The target is a bacterial SUF system Fe-S cluster assembly protein of the NifU family, and the binder is a nanobody (VHH).

Target sequence: MSDINELYKRSIFDHNRNPRNFHAMENASHSCDGYNPLCGDKVHIYVRLDGSDTVEDVSFTGSGCAIFKASASFMTSAIKGMTQVQARETVSKFLDMVTGSSDPEPEDKSMGKLSIFQGVREFPSRVKCATLAWHALTCALDKSTDGEKASSATPDSEARKDVVSTE

Starting nanobody sequence: QVQLVESGGGLVQAGGTLKLSCAASGSTSGINIMAWYRQAPGKQRELVASINRKGVTYYADSVKGRFTISKDNAENTLYLRMNSLKPEDTAVYYCKALTHSGYEAEDYWGQGTQVTVSS

Backbone model:
């Protein structure tokens, strides 16, 4: 429990108290809800993809613990401006980092500010809090297997919502 | 840091044409997307059109076929040519630049330019 934990607390509380991109989005092209049954965290993820399959805007609403809210806040700041491919790659890297699928060094900063979450892998219930928003983002981007046009240039104001739960 | 200055707004009659400009300065090499938004009184700000680094464009349904977004990379200037203007196009138009670096994104906004379309 060292200096990393103290920075982790400050950054977590900042994003919990002052979450970025914390609002609903009426003209989202993709959305999904998520629920963590262990902690009761709830999230609503909104994404607007532009005609180049790039995240032009992303936002979230919901309620839950500090780890969940900070994770959602950091996620929206990270993926805004990425292509869908880049966003999905970032999800994969984040999930690997917090679940221990890869073994980063304690000083590993390869994910920038997101690297503050690597310590949560030691606490299984904290892992689910940290990952809920990222799973909901994947759900939103997946839209549906019903042949959706993911790269459509037209926002769908009646976009179908899906619900995802962390395992 | 990115600074954006819009110009070209004004009063125009329905059916008319107007061209907006947005000059970008500062650290412009990090810009992923540039966009035009608009906000009418009492309404939320809405995306009108966007263009990415590769020149791929997006248009809201309400302006598709009437508006054209373009960018002059040599002069770091974003344009919006608005044809067949309607009274419902009346709004303050804002330029936005989205930068992205190191898993952090930043939105930069201009001051806005008023467009008024009279019937």
């Amino acid at each position: 429990m060292s200096d990393i934990n103290e920075l982790y607390k400050r950054s977590i509380f900042d994003h919990n108290r002052n979450p970025r991109n914390f609002h609903a989005m009426e003209n989202a092209s993709h959305s999904c809800d998520g629920y963590n049954p262990l902690c009761g965290d709830k999230v609503h993820i909104y994404v607007r993809l532009d005609g180049s399959d790039t995240v032009e805007d992303v936002s979230f609403t919901g309620s839950g613990c500090a780890i969940f809210k900070a994770s959602a806040s950091f996620m929206t700041s990270a993926i805004k401006g990425m292509t869908q491919v880049q966003a999905r790659e970032t999800v994969s890297k984040f999930l690997d980092m917090v679940t221990g699928s890869s073994d980063p060094e304690p000083e590993d900063k390869s994910m920038g500010k997101l690297s503050i979450f690597q310590g949560v892998r030691e606490f299984p219930s904290r892992v689910k809090c940290a990952t809920l928003a990222w799973h909901a983002l994947t759900c939103a981007l997946d839209k549906s297997t019903d042949g959706e046009k993911a790269s459509s240039a037209t926002p769908d104001s009646e976009a179908r919502k899906d619900v995802v739960s962390t395992e | 840091q990115v600074q954006l200055v819009e110009s070209g707004g004004g009063l125009v009659q329905a059916g008319g044409t107007l061209k907006l400009s947005c000059a970008a300065s500062g650290s412009t090499s990090g810009i992923n997307i540039m966009a035009w938004y608009r906000q009418a009184p009492g309404k939320q700000r809405e995306l009108v059109a966007s263009i990415n680094r590769k020149g791929v464009t997006y248009y809201a349904d309400s302006v598709k076929g009437r508006f054209t977004i373009s960018k002059d990379n040599a002069e770091n200037t974003l344009y919006l040519r608005m044809n067949s203007l309607k009274p419902e196009d009346t709004a303050v138009y804002y330029c936005k630049a989205l930068t992205h670096s190191g898993y952090e994104a930043e939105d930069y906004w201009g001051q806005g330019t008023q467009v008024t379309v009279s019937s």

The site on the target combines a strand surface around Asp50 and Glu56, a loop running from Lys80 to Met82, and nearby helical residues including Ser77, Ala78, Lys113 and Leu114. Residues are numbered sequentially along each chain, so nanobody positions do not follow an antibody numbering scheme. All structures and effects on binding described here are computed predictions, not measurements.

## Variant 1: D107V

D107V, in CDR3, ranks far lower than the starting design. Binder Asp107 forms a salt bridge with target Lys80, and with valine in its place the complex is no longer modelled with confidence. A branched hydrocarbon cannot balance the lysine's charge, which suggests that the ion pair helps hold the binder in position.

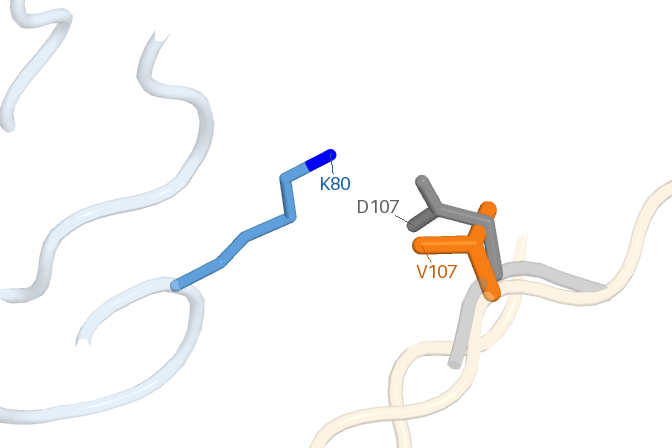
D107V laid onto the earlier design's pose beside target Lys80, with the old side chain in gray, the new one in orange and the target's residues in blue. Here and below, any dashes link polar atoms that lie close in one sampled model; the discussion ignores those that don't recur across predictions.

## Variant 2: N52L+Y103N

Together, N52L+Y103N rank far lower than the starting design. In CDR2, Asn52 hydrogen-bonds to target Ser52, while in CDR3, Tyr103 lies against target Ala78, Met82, Thr90, Met111 and Leu114. Leucine cannot make that side-chain hydrogen bond, and asparagine is small and polar for such a nonpolar patch. No reliable pose emerges, and either swap or both could be responsible.

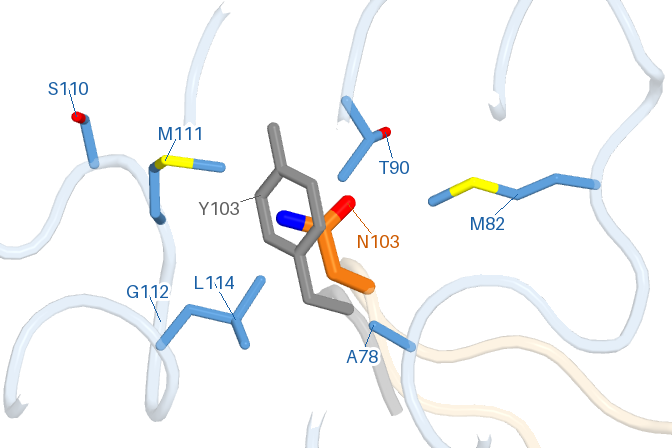
Y103N laid onto the earlier design's pose, with target residues including Met82, Thr90, Met111 and Leu114.

## Variant 3: T57N

The CDR2 swap T57N leaves the ranking about where it was. Binder Thr57 only grazes target Gly51, and asparagine makes no persistent contact with the target. There appears to be little to lose at this edge of the interface, and the swap is not kept.

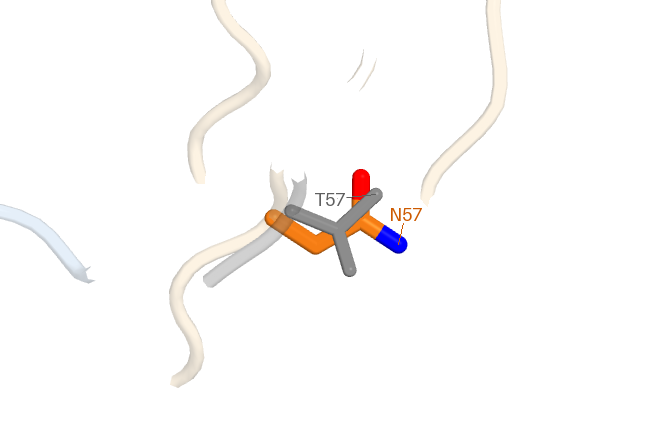
T57N, with no target residue close enough to be drawn.

## Variant 4: V56G

With V56G, also in CDR2, the design ranks about level with the start. Binder Val56 rests against target Ser52, whereas glycine only brushes it. Removing the side chain costs so little that this contact is probably peripheral. The starting design remains the best design so far.

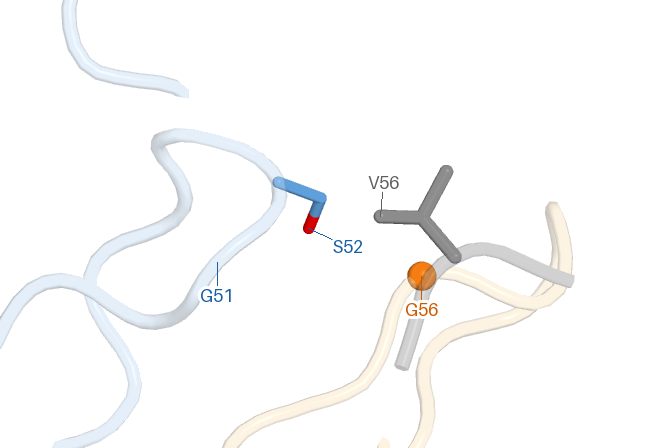
V56G beside target Gly51 and Ser52.

## Variant 5: D107Q

D107Q ranks far lower than the starting design. The salt bridge from binder Asp107 to target Lys80 is again removed, and the binder's placement becomes uncertain. Glutamine can hydrogen-bond but is neutral and longer than aspartate. Taken with the valine result, this suggests that polarity alone is insufficient and that the negative charge matters.

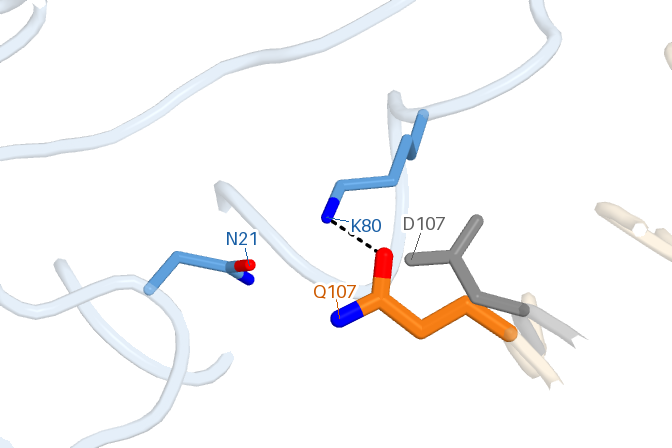
D107Q with target Asn21 and Lys80.

## Variant 6: T57D

T57D makes no appreciable difference to the ranking. The faint contact of binder Thr57 with target Gly51 disappears, and aspartate finds no steady partner. Elsewhere, binder Asp107 now sits near the like-charged Asp57 of the target, without an evident net cost. Binder position 57 thus seems to tolerate both neutral and acidic polar residues, and threonine stays.

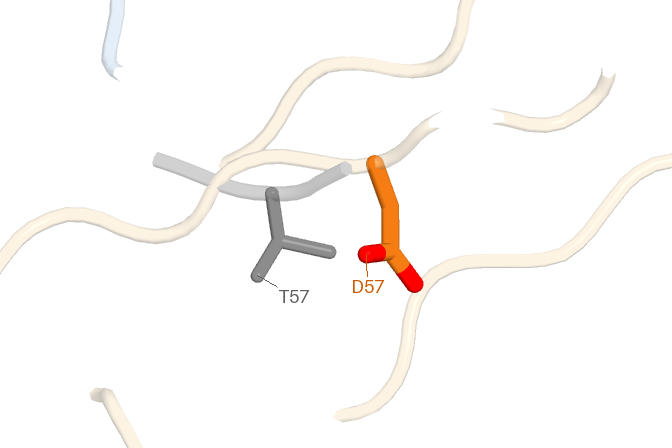
T57D, with no target residue near enough to appear.

## Variant 7: L98G

The CDR3 swap L98G ranks far lower than the starting design. Binder Leu98 sits against target Lys80 and Gly81, and the glycine variant yields no dependable model of the complex. Losing the leucine probably leaves a gap against this loop, and glycine may also make CDR3 more flexible.

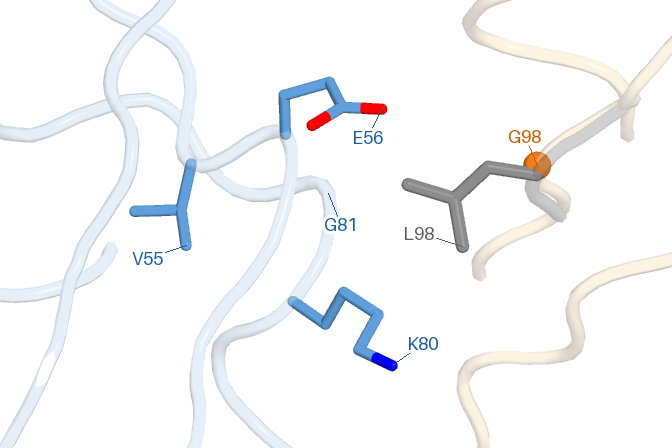
L98G laid onto the earlier design's pose, with target Val55, Glu56, Lys80 and Gly81.

## Variant 8: K96S

K96S ranks far lower than the best design so far, which is still the start. Lys96, at the base of CDR3, forms a salt bridge with target Glu56. Serine has neither the charge nor the reach to replace it, and the predicted binding mode becomes unreliable. This second ion pair, opposite in orientation to the one at target Lys80, also appears to anchor the binder.

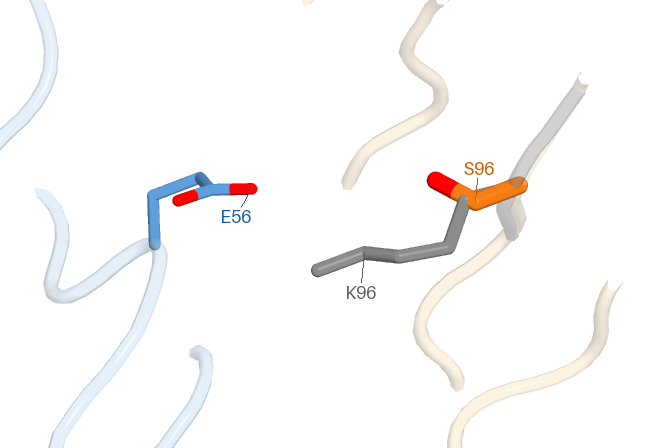
K96S laid onto the earlier design's pose beside target Glu56.

## Variant 9: H100L

Introducing H100L into CDR3 ranks the design far lower than the start. Binder His100 hydrogen-bonds to the backbone of target Ala78 and leans on target Met82. Leucine might suit the methionine, but its side chain offers no hydrogen bond, and the variant cannot be placed with confidence. The position seems to need the polar group or flat shape of the histidine ring.

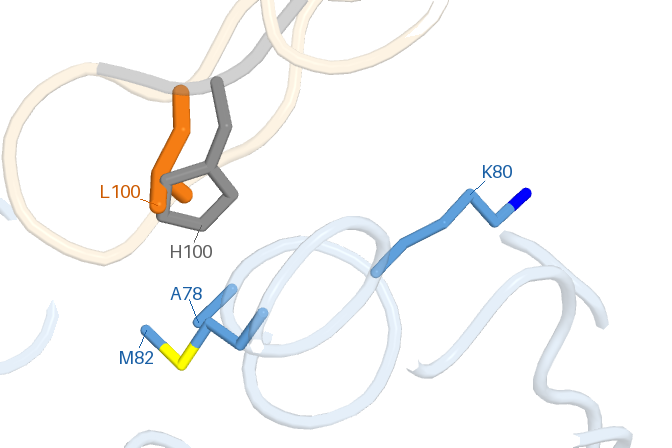
H100L with target Ala78, Lys80 and Met82.

## Variant 10: Y103V

On its own, Y103V ranks far lower than the starting design. Binder Tyr103 spans target Ala78, Met82, Thr90, Met111 and Leu114, and with valine there is no trustworthy pose. Valine is hydrophobic but much shorter, so covering this patch probably requires a large side chain. The same reasoning would fit the asparagine in variant 2, although that swap is not tested alone.

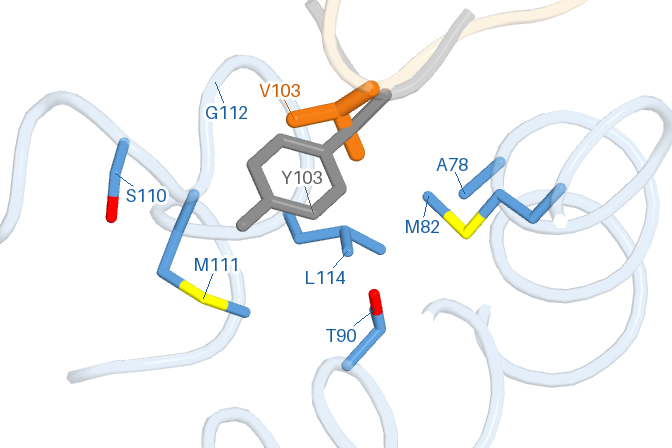
Y103V with target residues including Ala78, Met82, Thr90, Met111 and Leu114.

## Variant 11: Y58N

Y58N, in CDR2, ranks higher than the starting design. Both the old tyrosine and the new asparagine lie against target Asp50, and binder Ile33 in CDR1 gains a contact with target Glu56. A smaller polar residue may let the nanobody settle more closely on this acidic surface, though the contacts do not establish the cause. This variant becomes the best design so far.

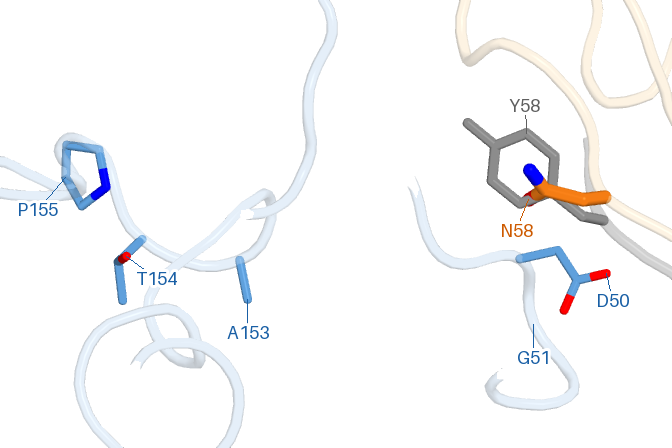
Y58N with target Asp50, Gly51, Ala153, Thr154 and Pro155.

## Variant 12: L98Q

Added to the Y58N design, L98Q ranks far lower than that design. Binder Leu98 contacts target Lys80 in this background, and glutamine leaves the docking uncertain. Glutamine has comparable bulk but ends in a polar amide. The position therefore seems to favor a nonpolar side chain, plausibly to meet the hydrocarbon stem of the lysine.

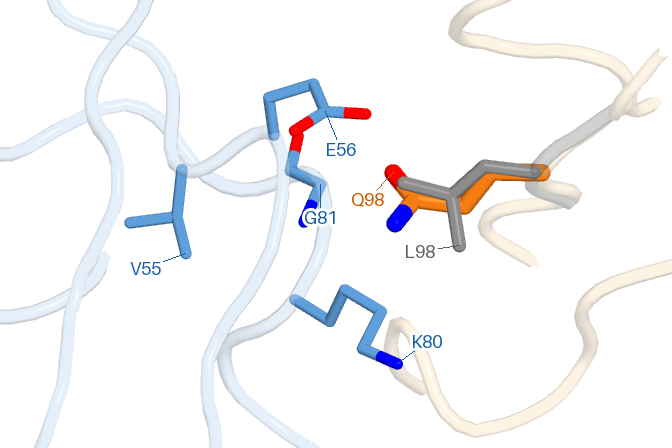
L98Q laid onto the earlier design's pose, with target Val55, Glu56, Lys80 and Gly81.

## Variant 13: L98G

L98G, now made on the Y58N design, ranks far lower than the best design so far. The contact between binder Leu98 and target Lys80 is removed, and once more no convincing pose is found. The gain from Y58N evidently does not make up for the missing leucine, which is retained.

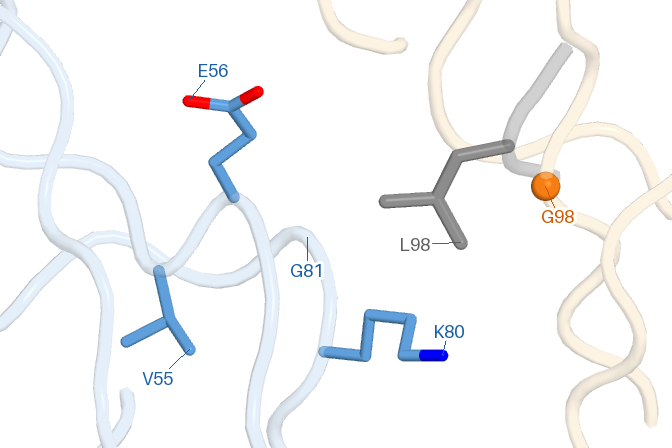
L98G with target Val55, Glu56, Lys80 and Gly81.

## Variant 14: N58Q+E104Y

The pair N58Q+E104Y ranks higher than the Y58N design. Binder Gln58 keeps the contact that asparagine makes with target Asp50. In CDR3, Glu104 touches target Lys113 and forms a salt bridge with it, whereas Tyr104 gives up the ion pair and rests against both Lys113 and target Ser77. An aromatic ring along the lysine's stem may compensate for the lost charge, but neither swap can be credited separately. Both are carried forward.

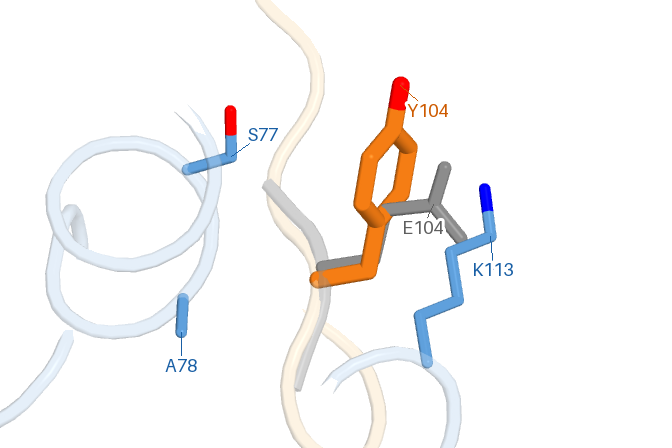
E104Y with target Ser77, Ala78 and Lys113.

## Variant 15: A105S

With A105S in CDR3, the design ranks higher than the best design so far. Binder Ala105 makes a backbone-to-backbone hydrogen bond with target Ser77 and touches target Lys80. Serine preserves both interactions and adds a hydrogen bond from its hydroxyl to the Ser77 backbone, a plausible source of the gain for very little added bulk.

Other contacts shift too. Binder His100 now reaches target Gly81, and binder Asp107 lies near the like-charged target Asp57. Binder Leu47 loses contact with target Glu56, as does binder Tyr104 with target Ser77. The swap is kept.

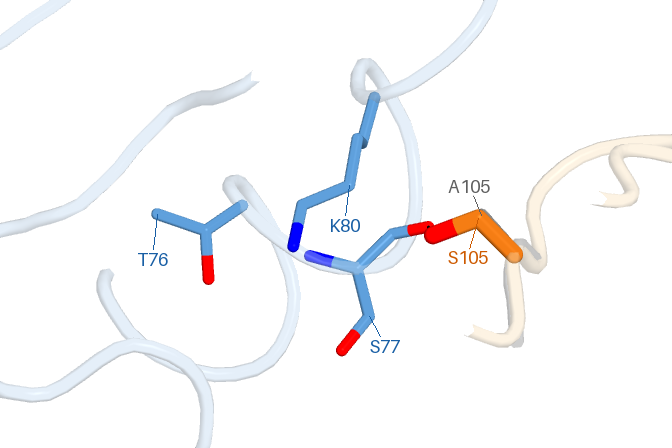
A105S with target Thr76, Ser77 and Lys80.

## The final design and the target's preferences

The best design overall is variant 15, which differs from the start by Y58Q+E104Y+A105S. It ranks far higher than the starting design, and its interface is predicted with confidence.

Final nanobody sequence: QVQLVESGGGLVQAGGTLKLSCAASGSTSGINIMAWYRQAPGKQRELVASINRKGVTQYADSVKGRFTISKDNAENTLYLRMNSLKPEDTAVYYCKALTHSGYYSEDYWGQGTQVTVSS

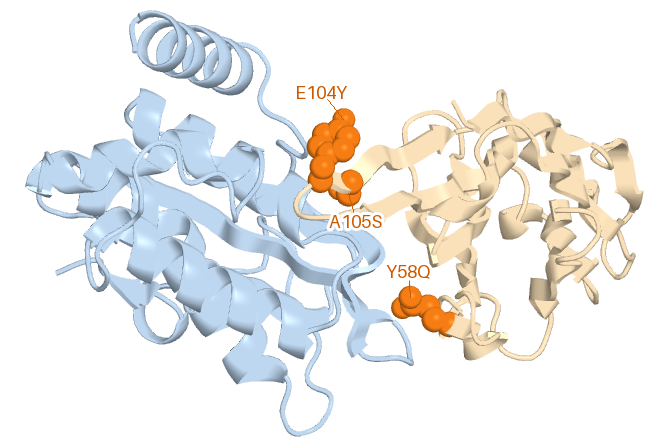
The whole final complex, with the target in pale blue, the binder in pale orange and the side chains that differ from the start as orange spheres.

The predictions favor a binder whose CDR3 carries the interface. They call for a positive charge at binder Lys96 facing target Glu56 and a negative charge at Asp107 facing target Lys80. They also favor nonpolar bulk at Leu98 against that lysine, a hydrogen-bonding ring at His100 beside the target's Ala78 backbone, and a large aromatic at Tyr103 over target Met82, Thr90, Met111 and Leu114.

Around this core, the models prefer a small hydroxyl-bearing residue at binder position 105, directed at the target's Ser77 backbone. An amide at position 58 suits the surface by target Asp50. Tyrosine at 104 is accepted against target Lys113, although it is tested only alongside N58Q, so that salt bridge appears replaceable. Binder positions 56 and 57 are indifferent to the swaps tried.

The changes to avoid, according to the predictions, are neutralizing Lys96 or Asp107, stripping Leu98 or making it polar, replacing His100 with an aliphatic residue, and shrinking Tyr103.